Student: The target is a tetratricopeptide repeat protein from Winogradskyella, or possibly one domain of it: MSDICLNHIENYWKTRTKISNQLFEEKQFEKALIDYKNAIYRSEVLNNHPSSCKELGIPFAQIYLVSCNNLINTYEELGNLSEVEKMLKRKIYFILHFKNSEHTDKTILQSELSRAALAYLNFTEQEGGHNKKQTQLYKTLKSEIRS

The starting minibinder is: MKKYSEMSFEELVEENLRRAREYLEEKGKSPEEITDKDLDEVLGSYLEALEEKDPEPEEYIKAYDEMKRIVKERL

A model of the two together, with the target as the first chain:
């Protein structure tokens, strides 16, 4: 992937995100969802080039996390709770993958993991389940937050 | 060419080993010099395939840690 291509991908992400933010503010959530999905797809391409993004000053981790949060907020407004849960898990996967990367800011990722962990646990607790998986996940994520 | 999502566990291990060996050669590193950061770089495609199955976060953590351990041991 060339540096020019990566810069184009970042600019596309910025443009779609700005358009989607305006649609979201106007409460056009289904339209905002379409553009936020286009945006996160581009952020996923950036995730495959962490070294090049760092050299170019492209904050790929922040870009991806912003896109995750935008989708979560939009799915919440649409009442699509299954997609909210899926996006919270994807956010956690990303942070766990990149928390030790030399190409990301560890402090930012640890802070975002703490928020994502609490949000996910609150979401699953509202289902009324206290199962072995939830207990183990909470302990594991608290351990990752402290490290 | 077979996608990660269509591979058996043993096929995933062999593909990740192949990628790890290519990565180490490019970096001029021996297998004993591989770090968790190197493995995080090597396993990106495997993790994407794992995410497609929508695993619980605990399942994701276990699978990731196990794959890193296996690749490190078999290098």
């Amino acid at each position: 992937m060339s540096d020019i291509c990566l810069n184009h991908i970042e600019n596309y992400w910025k443009t779609r995100t700005k358009i989607s933010n305006q649609l979201f503010e106007e409460k056009q959530f289904e339209k905002a969802l379409i553009d936020y999905k286009n945006a996160i797809y581009r952020s996923e391409v950036l995730n495959n080039h962490p070294s090049s993004c760092k050299e170019l000053g492209i904050p790929f981790a922040q870009i991806y996390l912003v896109s995750c949060n935008n989708l979560i907020n939009t799915y919440e407004e649409l009442g699509n709770l299954s997609e909210v849960e899926k996006m919270l898990k994807r956010k956690i996967y990303f942070i766990l993958h990149f928390k030790n990367s030399e190409h990301t800011d560890k402090t930012i990722l640890q802070s975002e993991l703490s928020r994502a962990a609490l949000a996910y646990l609150n979401f699953t607790e509202q289902e009324g389940g206290h199962n072995k998986k939830q207990t183990q996940l909470y302990k594991t994520l608290k351990s990752e937050i402290r490290s | 060419m077979k996608k990660y999502s269509e591979m058996s566990f043993e096929e995933l291990v062999e593909e990740n080993l192949r990628r790890a060996r290519e990565y180490l050669e490019e970096k001029g590193k021996s297998p004993e010099e591989i770090t968790d950061k190197d493995l995080d770089e090597v396993l990106g495609s495997y993790l994407e395939a794992l995410e497609e199955k929508d695993p619980e976060p605990e399942e994701y953590i276990k699978a990731y840690d196990e794959m890193k351990r296996i690749v490190k041991e078999r290098l």

Tutor: All the structures and binding outcomes we discuss come from computational prediction, not measurement.

Student: What does L47I/E51I do to the binder?

Tutor: It is predicted to diminish binding. In the binder's second helix, Leu47 rests against target His97, and Glu51 against target Tyr93. Isoleucine branches close to the backbone and may fit these helical sites poorly, but no reliable pose emerges, and neither change is isolated.

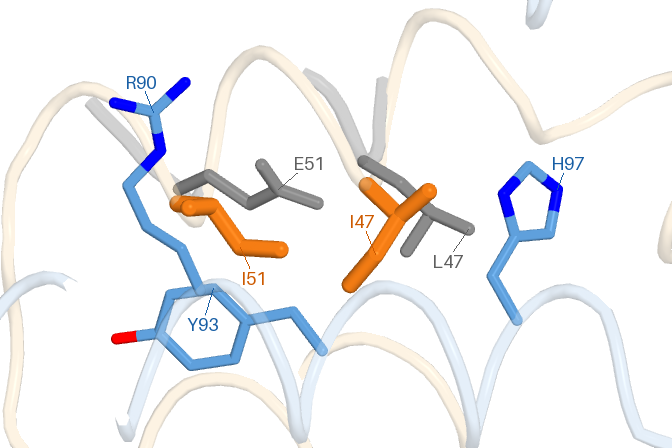
L47I/E51I overlaid on the parent pose near target Arg90, Tyr93 and His97, with old side chains gray, new ones orange and target residues blue. Here and below, any dashes link polar atoms that lie close in one sampled model; the description keeps to bonds found in a majority of the models.

Student: And Y60F?

Tutor: That is predicted to be strongly deleterious. Tyr60, in the third helix, lies against target Tyr93 and Leu96 and hydrogen-bonds to the Tyr93 backbone. Phenylalanine keeps the ring without the hydroxyl. Its placement is uncertain, so we cannot conclude that the bond is indispensable.

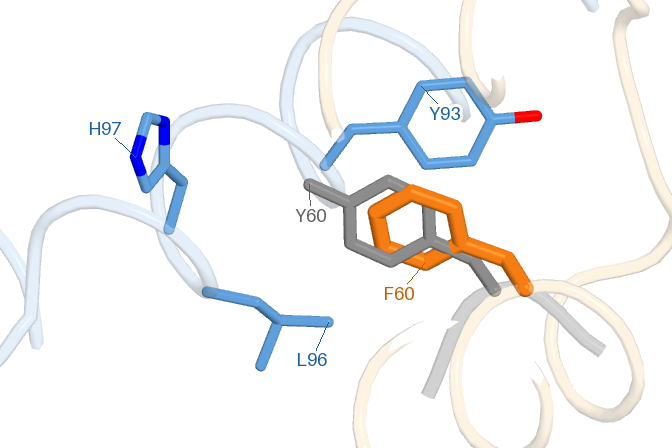
Y60F overlaid on the parent pose beside target Tyr93, Leu96 and His97.

Student: How does E51Q/Y60R/I61L fare?

Tutor: Predicted binding falls sharply. These positions cover target Tyr93 and Leu96, with Ile61 touching the leucine. Arginine's flexible, charged chain may be a poor substitute for a ring there, though three changes and no dependable pose leave the cause open.

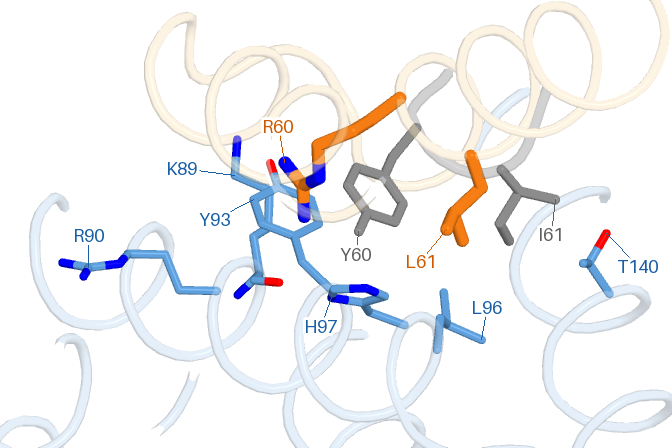
Y60R and I61L overlaid on the parent pose near target Tyr93, Leu96 and His97.

Student: What about I61L alone?

Tutor: It is predicted to be beneficial, and this design becomes the parent sequence. Leu61 keeps the contact with target Leu96 and also reaches Glu144, although binder Lys37 leaves target Asn100. Branching farther from the backbone probably improves both reach and helix formation.

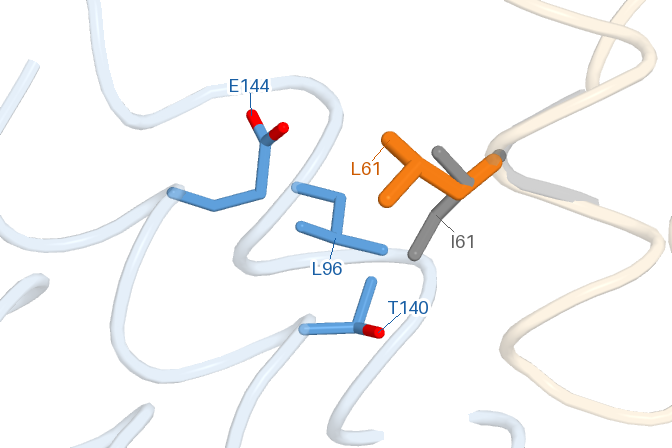
I61L beside target Leu96, Thr140 and Glu144.

Student: Next is E48D/L61V.

Tutor: This pair is predicted to diminish binding greatly, with no trustworthy pose. Glu48, in the second helix, only grazes target Asn48, whereas Leu61 meets Leu96 and Glu144. Valine may be too short to span them, but aspartate could also weaken its helix.

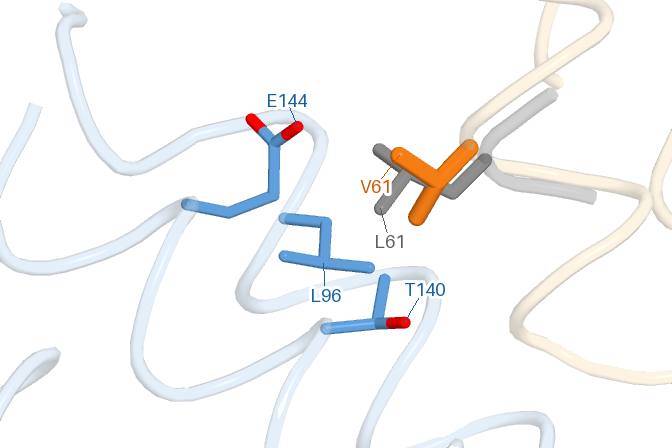
L61V beside target Leu96, Thr140 and Glu144.

Student: What happens with G44H/Y60F?

Tutor: The predicted effect is severely deleterious. Gly44, in the second helix, just brushes target His97, so a histidine could crowd that spot. Position 60 keeps a ring of the kind that covers target Tyr93 and Leu96. The complex is too uncertain to separate their effects.

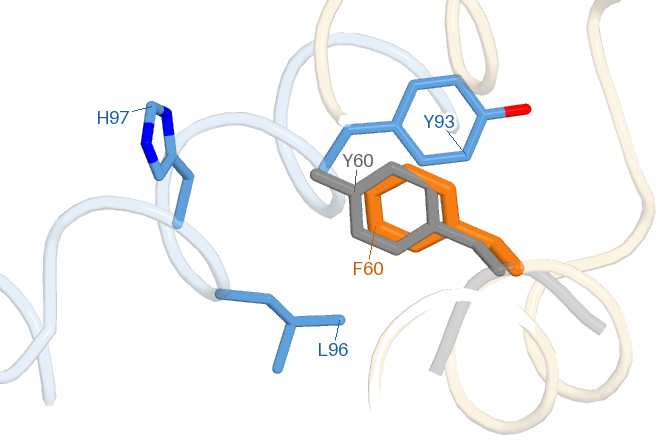
Y60F overlaid on the parent pose near target Tyr93, Leu96 and His97.

Student: And K37E/D40S?

Tutor: It is predicted to boost binding greatly, giving a new parent sequence. Both sit in the second helix. Lys37 forms a salt bridge with target Glu102 in the outgoing parent. Glu37 instead touches Ser101 and Glu102 and hydrogen-bonds to His103 and the Glu102 backbone. Ser40 keeps Asp40's backbone bond to target His97 and adds bonds to that residue's backbone and side chain. Binder Tyr64 also gains a bond to the His97 backbone. This network may outweigh placing two glutamates together, though neither change can take sole credit.

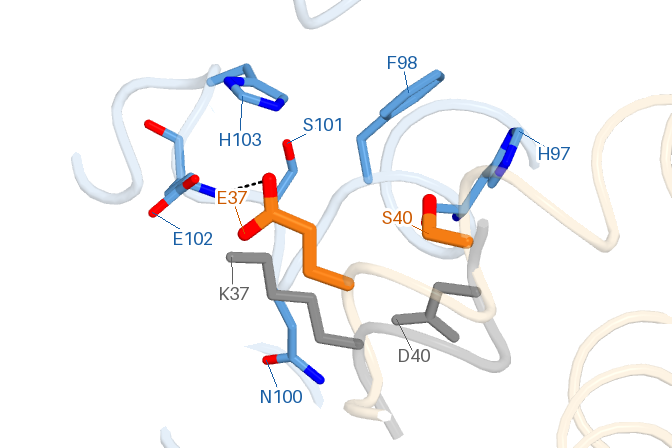
K37E/D40S beside target His97, Asn100, Ser101, Glu102 and His103.

Student: What does E58N do?

Tutor: It is predicted to be highly deleterious. Both glutamate and asparagine, early in the third helix, only skim target Leu137, but the binder shifts position. The contacts do not explain the loss. Negative charge may matter here, since it can stabilize the start of a helix.

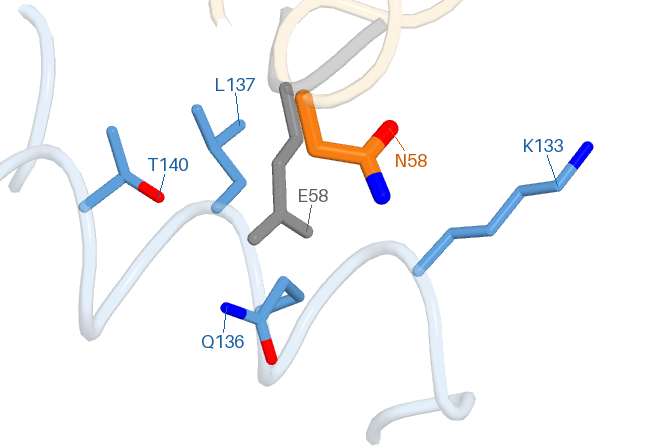
E58N near target Lys133, Gln136, Leu137 and Thr140.

Student: How about D54Y/Y60G/Y64S?

Tutor: Binding is predicted to diminish drastically, and no convincing pose remains. Asp54, in the loop before the third helix, loses the charge it needs for its salt bridge to target Lys89. The rings covering target Tyr93, Leu96 and His97 also disappear. Any of these losses could contribute.

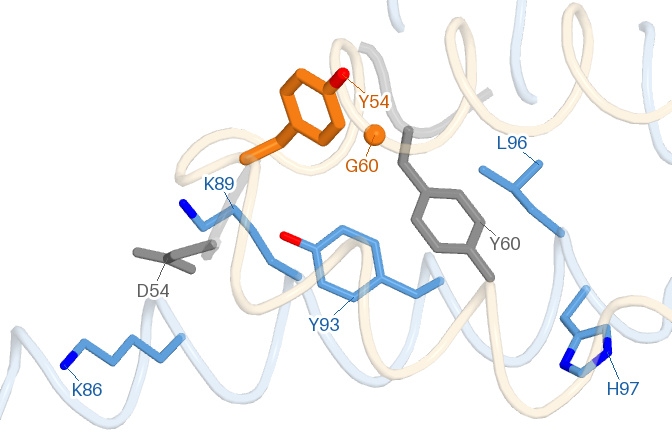
D54Y and Y60G overlaid on the parent pose near target Lys89, Tyr93 and Leu96.

Student: And D36E?

Tutor: It is predicted to be neutral, so the parent sequence keeps Asp36. This second-helix residue hardly reaches target Asn100. The longer glutamate settles against it, but that extra contact apparently adds little.

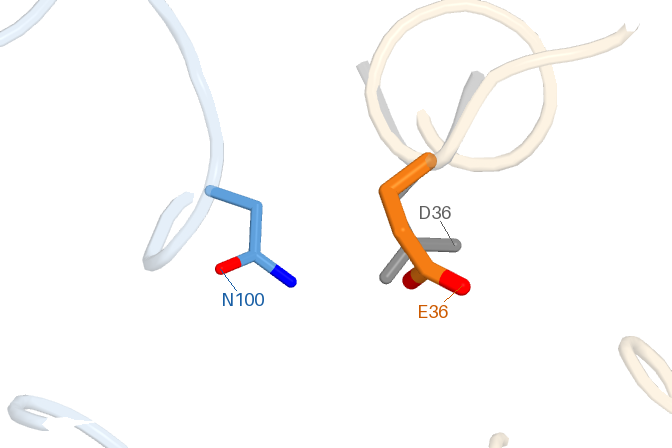
D36E beside target Asn100.

Student: What comes of E51D?

Tutor: A steep drop in predicted binding, with no credible pose. Aspartate preserves the charge but is one carbon shorter and less comfortable in a helix. That suggests Glu51 supplies the reach or helical support needed to lie against target Tyr93.

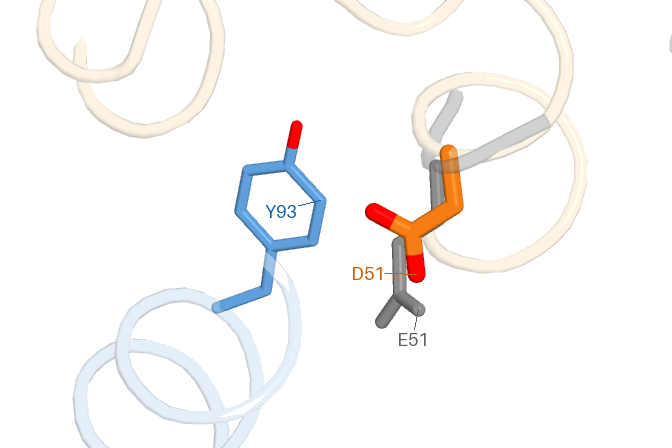
E51D overlaid on the parent pose beside target Tyr93.

Student: What about L47F/E58K/L61F?

Tutor: It is predicted to be strongly deleterious, and the binder docks differently. Position 47 moves from target His97 to Arg90, and position 58 from near Leu137 to a backbone hydrogen bond with His97. Phe61 abandons Leu96 and Glu144 for the target's Asn47, Tyr64, Phe94, His97 and Phe98. The added bulk or reversed charge may disfavor the original arrangement.

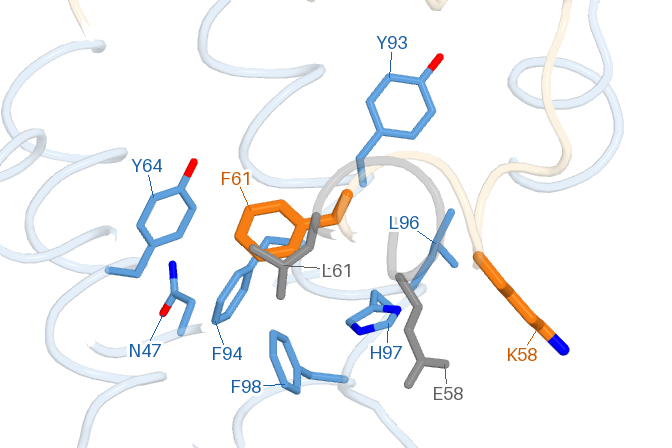
L61F and E58K, with the old binder overlaid on the new pose, near target Tyr64, Phe94, His97 and Phe98.

Student: And E58D/Y64E?

Tutor: This design is predicted to diminish binding substantially. Asp58 makes closer contact with target Leu137. However, Glu64 in the third helix scarcely reaches Leu96 and His97, giving up the tyrosine's packing and hydrogen bond at His97. Binder Ser40 and Tyr60 each lose a hydrogen bond too. The missing ring is a plausible cause, though it is not isolated.

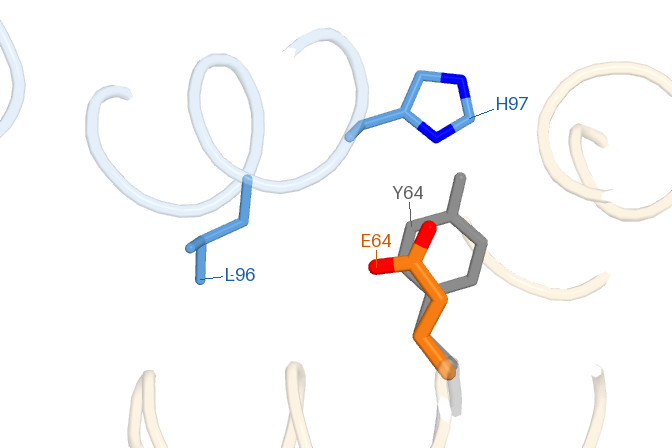
Y64E beside target Leu96 and His97.

Student: How does K3P/E58D/Y60F fare?

Tutor: It is predicted to be beneficial and becomes the parent sequence. Position 3, in the opening loop, makes no lasting target contact before or after. Asp58 now presses against target Leu137 and Thr140, while Phe60 still covers Tyr93 and Leu96 without the hydrogen bond. Binder Glu37 loses its bonds to target Glu102 and His103, but binder Lys68 escapes the like charge of target Lys99. No single change can be credited. Since Y60F alone is unfavorable in the starting design, its effect seems to depend on the surrounding sequence.

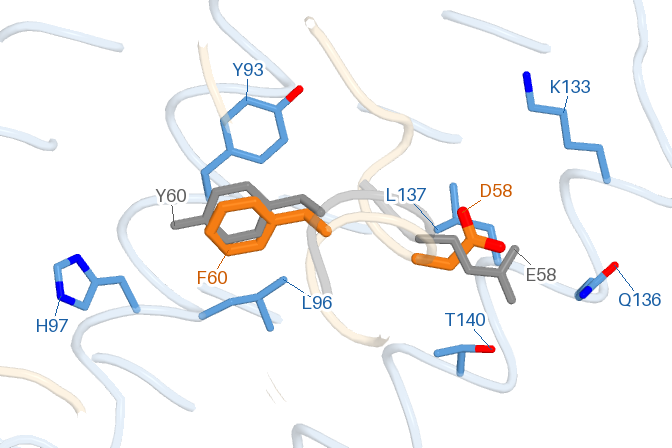
Y60F and E58D beside target Tyr93, Leu96, Leu137 and Thr140.

Student: What does E56D do?

Tutor: It is predicted to diminish binding. The shorter loop residue keeps its hydrogen bond to target Tyr120 and avoids Glu85's like charge, but loses the salt bridge to Lys89, which probably needs glutamate's length. Elsewhere, binder Asp58 leaves target Thr140, Glu37 nears the like charge of target Glu102, and Ser40 gains a bond to target His97.

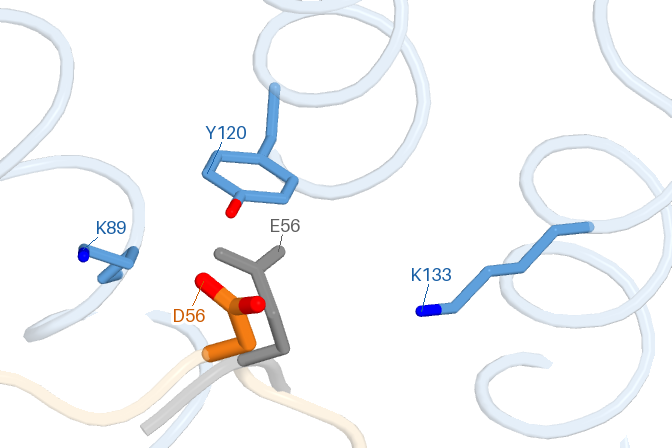
E56D near target Lys89, Tyr120 and Lys133.

Student: And F60H?

Tutor: The prediction is strongly deleterious, with no reliable placement. Phe60 lies against target Tyr93 and Leu96, and histidine's smaller, more polar ring probably suits that hydrophobic surface less well.

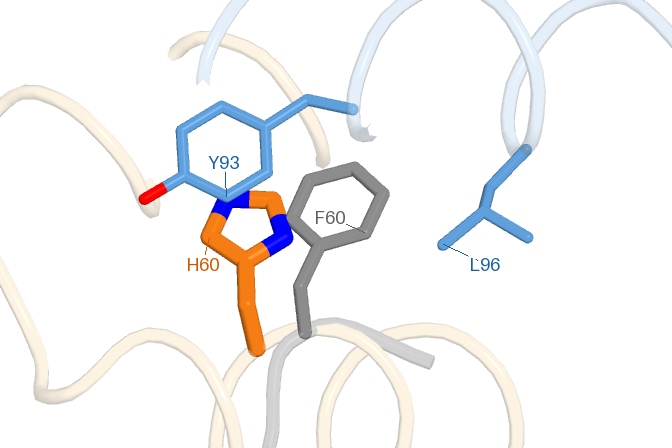
F60H overlaid on the parent pose beside target Tyr93 and Leu96.

Student: Which design is best overall?

Tutor: The one carrying K3P/K37E/D40S/E58D/Y60F/I61L. It is predicted to bind far better than the start, with a confidently modelled interface: MKPYSEMSFEELVEENLRRAREYLEEKGKSPEEITDEDLSEVLGSYLEALEEKDPEPDEFLKAYDEMKRIVKERL

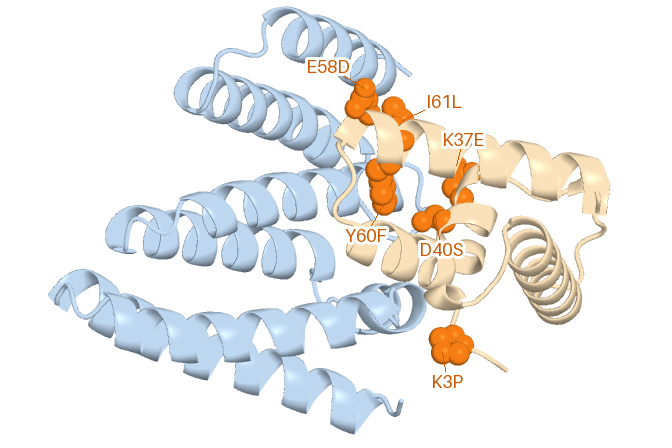
The final complex, with the target pale blue, the binder pale orange and side chains that differ from the start as orange spheres.

Student: What does this target want from a binder?

Tutor: The predictions favor hydrophobic cover over target Tyr93, Leu96 and His97: phenylalanine or tyrosine at binder position 60, depending on context, with Leu61, Tyr64, Leu47 and the long Glu51. In the binder's loop, acidic Asp54 and Glu56 pair with target Lys89, and Pro55 touches target Tyr93. Binder Pro57 nestles among target Lys89, Ile92, Tyr120 and Leu137, and an acidic residue is favored at 58, beside Leu137.

At the other end, the predictions favor Glu37 together with a small, hydrogen-bonding Ser40, which meet target His97, Ser101 and Glu102, while binder Glu41 bonds to target His103.

They disfavor shortening Glu51 or Glu56, asparagine at 58 and histidine at 60. Designs that remove the ring at 60 or 64, or put valine or phenylalanine at 61, also fare poorly, though those changes only appear alongside others.